# Mutations in an antibody Fv modelled against YML108W

The target was the uncharacterized protein YML108W from Saccharomyces cerevisiae.

Target sequence: SKSNTYRMLVLLEDDTKINKEDEKFLKGKPGKMHEFVDELILPFNVDELDELNTWFDKFDAEICIPNEGHIKYEISSDGLIVLMLDKEIEEVVEKVKKFVEENN

Starting Fv, with VH and VL each numbered sequentially: VH: EVQLVESGGGLVQPGGSLKLSCAASGFRFFIATMNWVRQAPGKGLEWVARITSKFLDSDTYYADSVKDRFTISRDDSKNTAYLQMNNLKTEDTAVYYCAREYHTRGFFGYYWGQGTLVTVSS VL: QTVVTQEPSLTVSPGGTVTLTCGSSTGAVTTGHYPNWVQQKPGQAPRGLIGSTSNRFSGTPARFSGSLLGGKAALTLSGVQPEDEAEYYCLLFYGGVRVFGGGTKLTVL

Computed backbone of the complex, before any changes:
Amino acid sequence: SKSNTYRMLVLLEDDTKINKEDEKFLKGKPGKMHEFVDELILPFNVDELDELNTWFDKFDAEICIPNEGHIKYEISSDGLIVLMLDKEIEEVVEKVKKFVEENN
Amino acid sequence: EVQLVESGGGLVQPGGSLKLSCAASGFRFFIATMNWVRQAPGKGLEWVARITSKFLDSDTYYADSVKDRFTISRDDSKNTAYLQMNNLKTEDTAVYYCAREYHTRGFFGYYWGQGTLVTVSS
Amino acid sequence: QTVVTQEPSLTVSPGGTVTLTCGSSTGAVTTGHYPNWVQQKPGQAPRGLIGSTSNRFSGTPARFSGSLLGGKAALTLSGVQPEDEAEYYCLLFYGGVRVFGGGTKLTVL
Repeated sequence: SKSNTYRMLVLLEDDTKINKEDEKFLKGKPGKMHEFVDELILPFNVDELDELNTWFDKFDAEICIPNEGHIKYEISSDGLIVLMLDKEIEEVVEKVKKFVEENN
Repeated sequence: EVQLVESGGGLVQPGGSLKLSCAASGFRFFIATMNWVRQAPGKGLEWVARITSKFLDSDTYYADSVKDRFTISRDDSKNTAYLQMNNLKTEDTAVYYCAREYHTRGFFGYYWGQGTLVTVSS
Repeated sequence: QTVVTQEPSLTVSPGGTVTLTCGSSTGAVTTGHYPNWVQQKPGQAPRGLIGSTSNRFSGTPARFSGSLLGGKAALTLSGVQPEDEAEYYCLLFYGGVRVFGGGTKLTVL
């Protein structure tokens, strides 16, 4: 059965900027421009959104803001987080994994 | 901008079938959860069906009123969601809306299409 | 059989304040039901106003606010304008399924 905890899917996208990839999706054309890298389990149940948001305050400060324009995420009500990074910052994937491990 | 365009509605006799389409643009469809919602003439909104992203195994959920007659599906290569409606009844007459679940930190809501009319009449 | 209940109709004077409520047959409404408020004007598609209890969609006027009140979701309009005359639907999440309320017809007189 499916876990009741938040999961983070880590994807790499081929474009050098996430906003340009949004233009492709705006036109309805499928992108072949993402690669699944990993799935990370977060220590929050799906009903613990406030706790997750506090965790994301730190994640935003340490990971997202330093890489603004190259990284973004979306969260679903079903416990899925999709983190998208462009290939220019592929090394940041290891920073994300370490952050999750250290803040578990 | 998010755009959802429904099509495939029309007039059908009771017991018949129709397949509705929802062409999506303005967001990464392949990670999104999609819904169908209907509104019978003079009545309120009724949720019909929901399909999650492929990363959640494209799980499907249905209102009891349509279970076993309707099937929601998606084709990520075409950025399109579908609603296959079988064994249609007169009470299925409604405007059918496609809706995308929208989400950010602490905020879940819906973006709506303009609807397509299905009329089930003998 | 889960039922989401709203007032069938309410009337408010221009500039006045009105609160619409949204109750669940399963018990108190919580943030875990992710209450959504949807506006629909005659002949138009529905439009999202409020998501996840209190969060305004882009373009939702500040006079609309959402909250939990007395075990129900609540939509409060302060300083009501004539263009707020519409039907308002509450939507609650129950795991993987969604349930709409019956809608409140708001009349501005």

All structures and outcomes here were computed predictions, not measurements.

Step 1. The mutations were VH Ser53→Asn, His103→Met and Arg105→Lys. Ser53 had grazed target Leu80, His103 had packed on target Glu74, Ile75 and Ser76, and Arg105 had touched target Phe56, Tyr73 and Ile75 while salt-bridging Asp57 and Asp60. With these mutations, the binder was predicted to hold the target more firmly, and it became the running best. Asn53 still grazed Leu80, Met103 kept only Ile75, and Lys105 retained Phe56 and the salt bridges. These sparser contacts did not explain the gain.

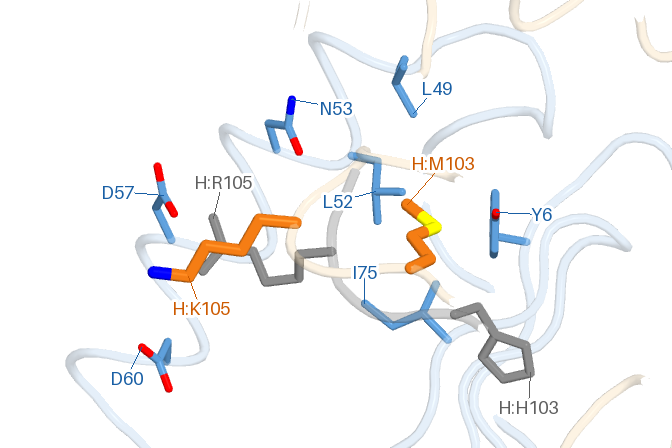
VH Arg105→Lys and His103→Met near target Asp57, Asp60 and Ile75, with old side chains gray, new ones orange and target residues blue. These views use one predicted model apiece and draw its polar contacts as dashes; the text follows the consensus of the predictions, so the two can differ.

Step 2. VH Arg28→Phe, Ile31→Arg and Met103→Phe replaced residues that had, respectively, salt-bridged target Glu13, packed against Glu74, Val82 and Met84, and touched Ile75. When they were applied, predicted binding went down. Phe28 lay against target Pro30, Lys72 and Met84, Arg31 hydrogen-bonded to the target backbone, and Phe103 added target Leu52. The pose shifted, and the lost salt bridges of VH Arg28 and Lys105 may have outweighed the new packing.

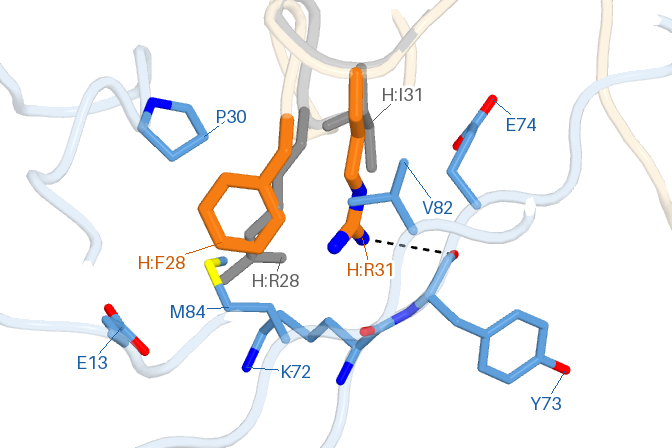
VH Ile31→Arg and Arg28→Phe near target Glu13, Lys72, Glu74 and Met84.

Step 3. VH Gly106→Asp accompanied VL Tyr34→Phe. The glycine backbone had hydrogen-bonded to target Asn53, and the tyrosine to the backbone of target Val46. The computed outcome was a less stable complex. Phe34 packed on target Asp47 and Leu49 without that bond, while Asp106 approached target Asp60. Repulsion there may explain why the pose moved and VH Lys105 lost its bridge to Asp60.

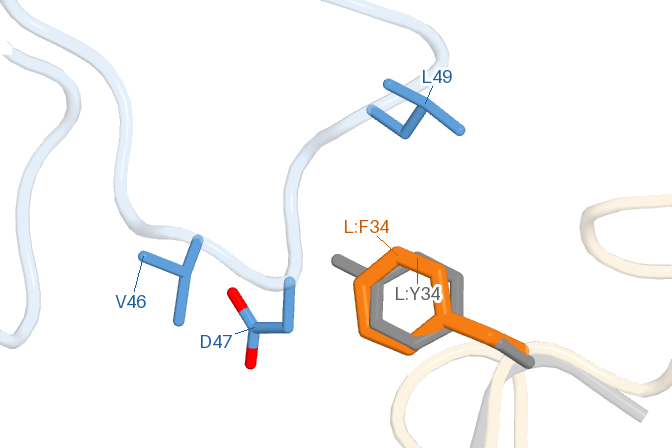
VL Tyr34→Phe near target Val46, Asp47 and Leu49.

Step 4. VH Phe30→Gln and Leu56→Lys were evaluated next. Phe30 had rested on target His34, and Leu56 on target Asp78 and Leu80. The result was predicted to be a far looser binder than the running best. No reliable complex emerged, so the cause could only be inferred, plausibly the loss of hydrophobic packing.

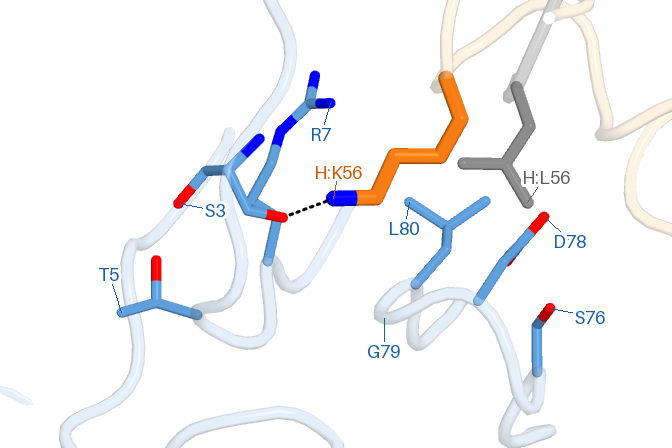
VH Leu56→Lys with target Arg7, Asp78 and Leu80.

Step 5. VH Phe55→Tyr, Met103→Ile and Phe108→Tyr altered residues touching target Leu9, Ile75 and Ser77, respectively. With them, the modelled binder held the target less firmly. Tyr55 hydrogen-bonded to target His34, Tyr108 did so to target Tyr6 and nearby backbone, and Ile103 stayed on Ile75. VH Arg28 and Ile31 both left target Met84, and the new polar bonds perhaps failed to repay that packing.

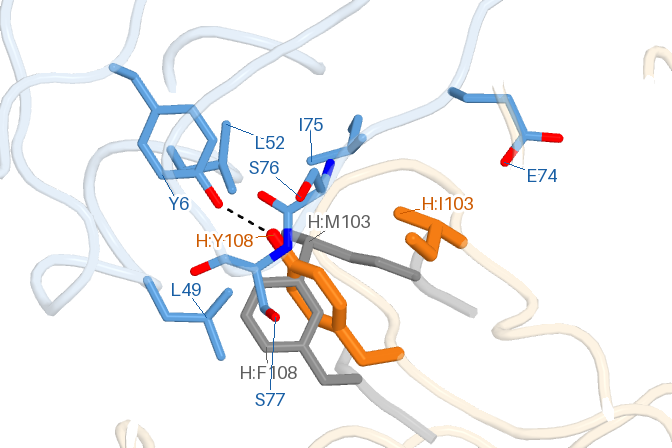
VH Phe108→Tyr and Met103→Ile near target Tyr6, Ile75 and Ser77.

Step 6. VH Phe55→Tyr was paired with VH Lys105→Arg. Phe55 had touched target Leu9, and Lys105 target Phe56, Asp57 and Asp60. Once the pair was applied, computed binding fell. Both replacements kept those partners, but VH Gly106 lost its bond to target Asn53 and VL Tyr34 left target Val46 and Leu49, suggesting an indirect cost.

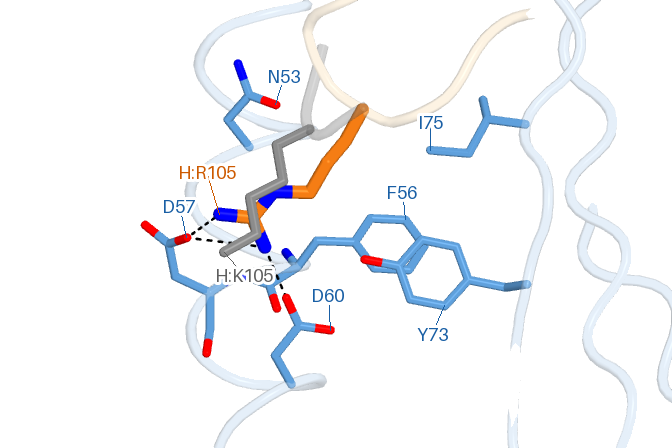
VH Lys105→Arg near target Phe56, Asp57 and Asp60.

Step 7. VH Lys105→Arg and Gly106→Asp changed neighbours that had engaged the target helix at Asn53, Phe56, Asp57 and Asp60. The predicted outcome was a destabilized complex. Arg105 kept the salt bridges and added target Tyr73, whereas Asp106 found no lasting partner and the pose shifted. As in step 3, the loop may have needed glycine's small size or flexibility.

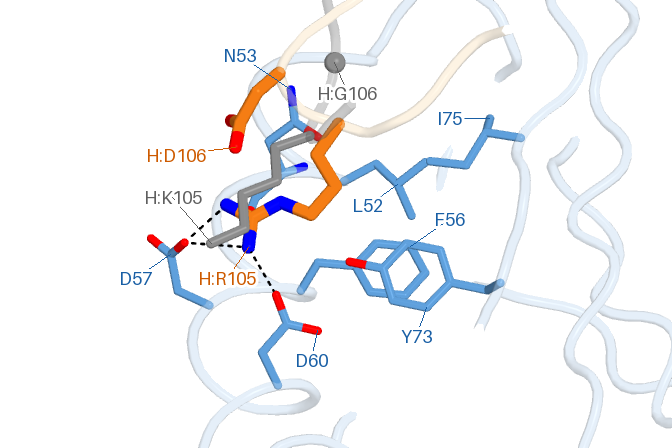
VH Lys105→Arg and Gly106→Asp near target Asn53, Asp57 and Asp60.

Step 8. Under evaluation were VH Leu56→Asn, VH Lys105→Arg and VL Tyr34→Phe. On the target, Leu56 had contacted Asp78 and Leu80, Lys105 the helical aspartates, and Tyr34 Val46 and Leu49. The resulting Fv was predicted to bind much more loosely than the running best. Asn56 hydrogen-bonded to target Lys2 and Arg7 instead, Arg105 preserved the bridges, and Phe34 retained only Leu49. Together with step 4, this suggested a role for leucine's packing, though neither step isolated it.

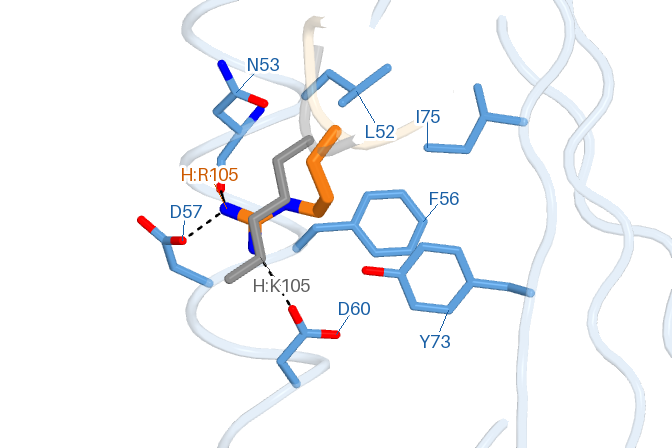
VH Lys105→Arg near target Phe56, Asp57, Asp60 and Tyr73.

Step 9. VH Arg28→Asp came with VL Thr31→Asp. Arg28 had bridged target Glu13 and packed on Met84 and the like-charged Lys72, while Thr31 had no persistent contact. With both mutations, the binder was predicted to grip the target more firmly, and it became the running best. Asp28 formed a salt bridge with Lys72 despite lying near Glu13, and Asp31 merely brushed target Leu49. Pairing with the lysine was probably the more favorable arrangement.

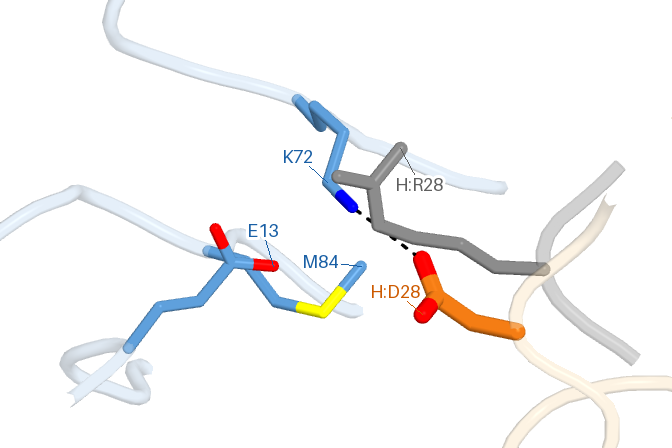
VH Arg28→Asp near target Glu13, Lys72 and Met84.

Step 10. VH Thr33→Val and VL Asn55→Lys replaced a threonine that had skimmed target Ser76 and Asp78 and an asparagine without a stable partner. When they were applied, predicted binding stayed about flat, and neither was kept. Both new residues remained just as peripheral, which likely explained the result.

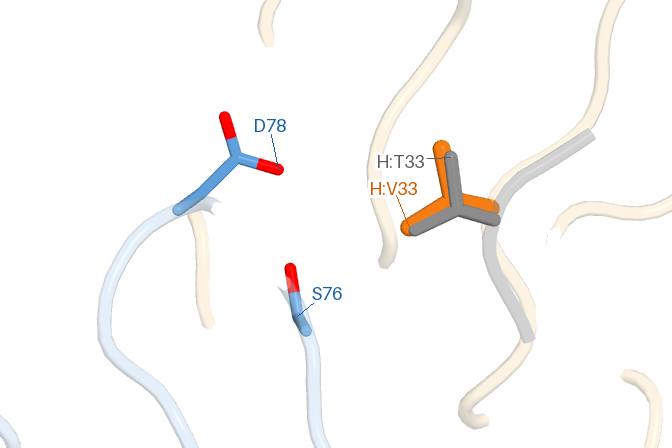
VH Thr33→Val near target Ser76 and Asp78.

Step 11. VH Asp28→Glu was combined with VL Phe93→Ser. Asp28 had bridged target Lys72, and Phe93 had lightly touched target Ser77. The computed outcome was a more stable complex, making this the running best. Glu28 kept the bridge, Ser93 made no lasting contact, VH Thr104 gained packing on target Tyr73, and VL Arg98 lost its bond to Ser77. The longer acid or the smaller VL side chain may have let the loops settle better.

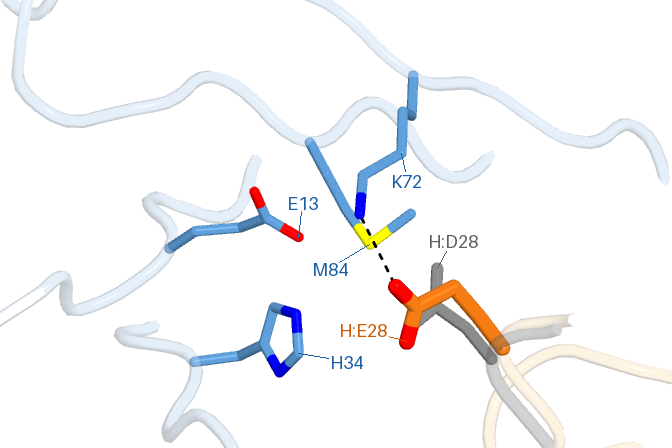
VH Asp28→Glu near target Glu13 and Lys72.

Step 12. VH Ile31→Tyr, Glu101→Asn and Phe108→Ser were evaluated together. On the target, Ile31 had packed against Glu74, Val82 and Met84, Glu101 had lain near the like-charged Asp78, and Phe108 had grazed Ser77. The product was a far looser predicted binder than the running best. It could not be placed reliably, so crowding by Tyr31 or lost loop support from Phe108 remained conjecture.

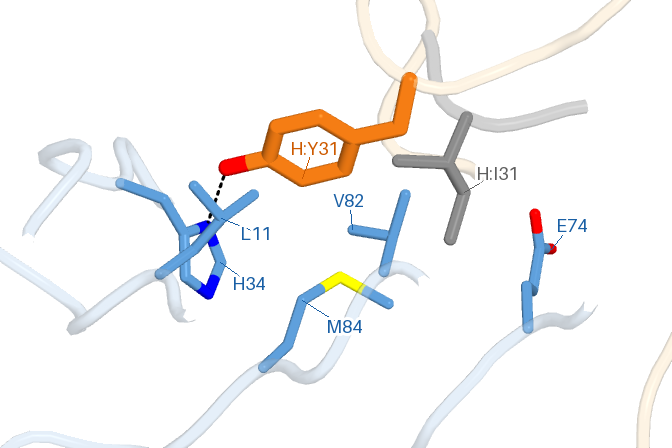
VH Ile31→Tyr with target Glu74, Val82 and Met84.

Step 13. The mutations were VH Met103→Arg and Lys105→Arg. Met103 had packed on target Ile75 and Ser77, and Lys105 had bridged target Asp57 and Asp60. With the arginines, the modelled binder held the target less firmly. Arg103 kept Ile75 and exchanged Ser77 for a hydrogen bond to target Tyr6, while Arg105 lost Asp60. Two bulky cations so close together may have fitted poorly.

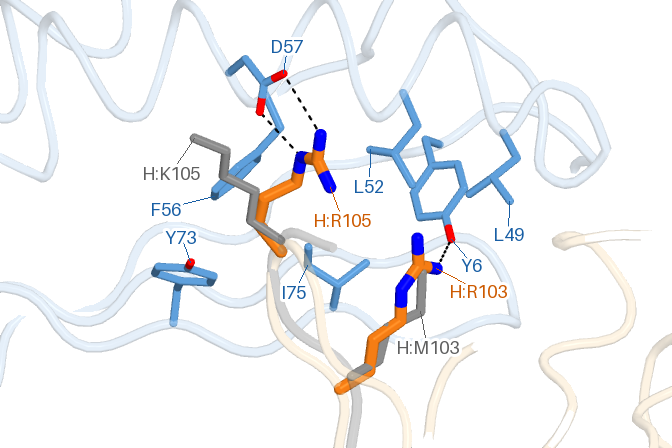
VH Met103→Arg and Lys105→Arg near target Tyr6, Asp57 and Ile75.

Step 14. VH Lys105→Arg, at the residue bridging target Asp57 and Asp60, was joined by VL Asp31→Thr, at one brushing target Leu49. When both were applied, expected binding stayed roughly level, and the running best stood. Thr31 still brushed Leu49, and Arg105 again lost Asp60. New contacts, including a salt bridge from VH Glu1 to target Lys27, may have compensated.

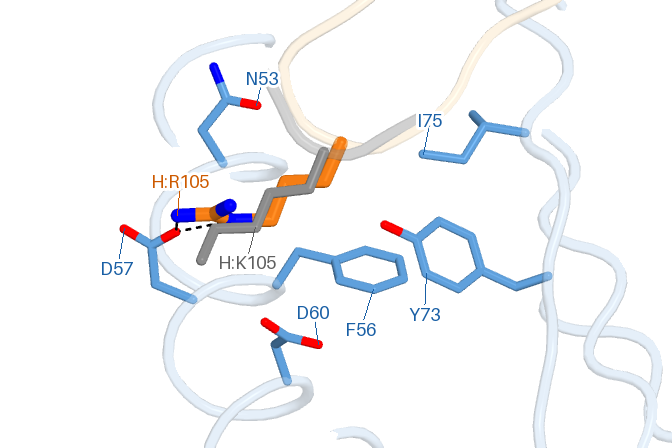
VH Lys105→Arg near target Phe56, Asp57, Asp60 and Tyr73.

Step 15. VH Arg50→His and VL Gly96→Lys both lay by target Asp78, which the arginine had salt-bridged and the glycine had just reached. The predicted outcome was destabilization of the complex. His50 scarcely met Asp78, Lys96 found no steady partner, and VH Glu28 lost target Lys72. The missing salt bridges were the likely cause.

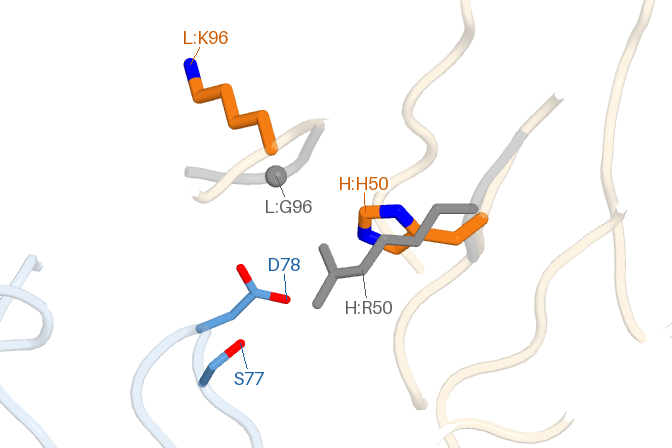
VH Arg50→His and VL Gly96→Lys near target Ser77 and Asp78.

Step 16. VH Asn53→Leu, VH Arg100→His and VL Gly96→Lys were evaluated. Asn53 had grazed target Leu80, Arg100 had bridged target Glu74, and Gly96 had skimmed target Asp78. The resulting binder was computed to be looser than the running best. Leu53 made only glancing contacts, Lys96 bridged Asp78, and His100 disengaged. The new bridge apparently did not replace the one to Glu74.

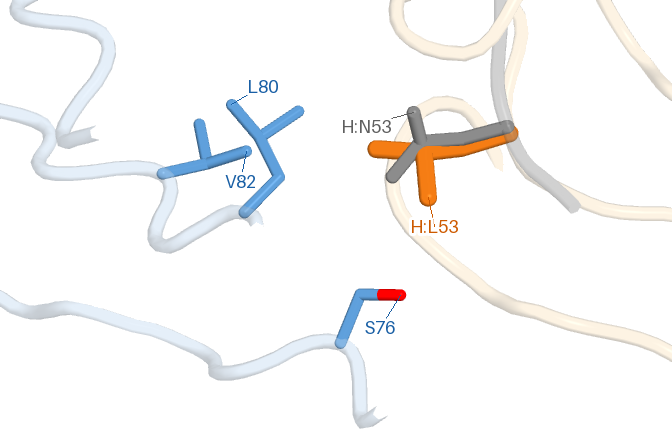
VH Asn53→Leu near target Ser76, Leu80 and Val82.

The best design overall came from step 11 and was predicted to bind far better than the start, with a confidently modelled interface. It carried VH Arg28→Glu, Ser53→Asn, His103→Met and Arg105→Lys, and VL Thr31→Asp and Phe93→Ser.

Final Fv: VH: EVQLVESGGGLVQPGGSLKLSCAASGFEFFIATMNWVRQAPGKGLEWVARITNKFLDSDTYYADSVKDRFTISRDDSKNTAYLQMNNLKTEDTAVYYCAREYMTKGFFGYYWGQGTLVTVSS VL: QTVVTQEPSLTVSPGGTVTLTCGSSTGAVTDGHYPNWVQQKPGQAPRGLIGSTSNRFSGTPARFSGSLLGGKAALTLSGVQPEDEAEYYCLLSYGGVRVFGGGTKLTVL

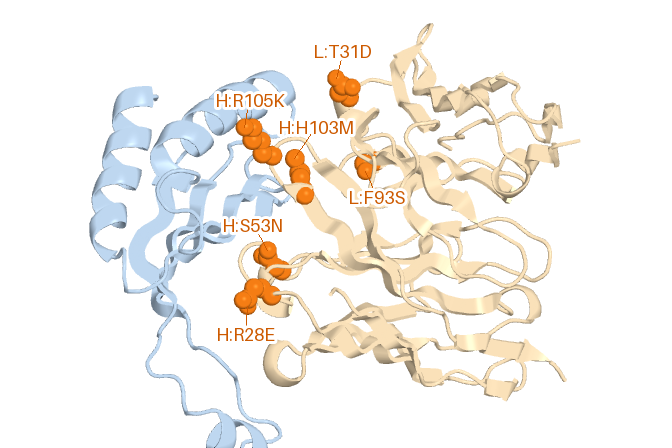
The final complex, with the target pale blue, the binder pale orange and side chains differing from the start as orange spheres.

Because mutations always came in groups, individual preferences were inferred. The predictions favored matched charges: an acid at VH 28 for target Lys72, arginines at VH 50 and 100 for target Asp78 and Glu74, and a cation at VH 105 for target Asp57 and Asp60. At VH 105, arginine variants at best equalled the lysine design.

They also favored hydrophobic packing on the target's strands: VH Phe30 on Leu11, His34 and Met84, VH Ile31 on Val82 and Met84, VH Phe55 on Leu9, VH Leu56 on Leu80, and VH Met103 on Ile75. VL Tyr34 added packing on target Leu49. The predictions disfavored combinations with polar residues at VH 30 or 56, larger ones at VH 31, aspartate for VH Gly106, or histidine in place of the salt-bridging arginines.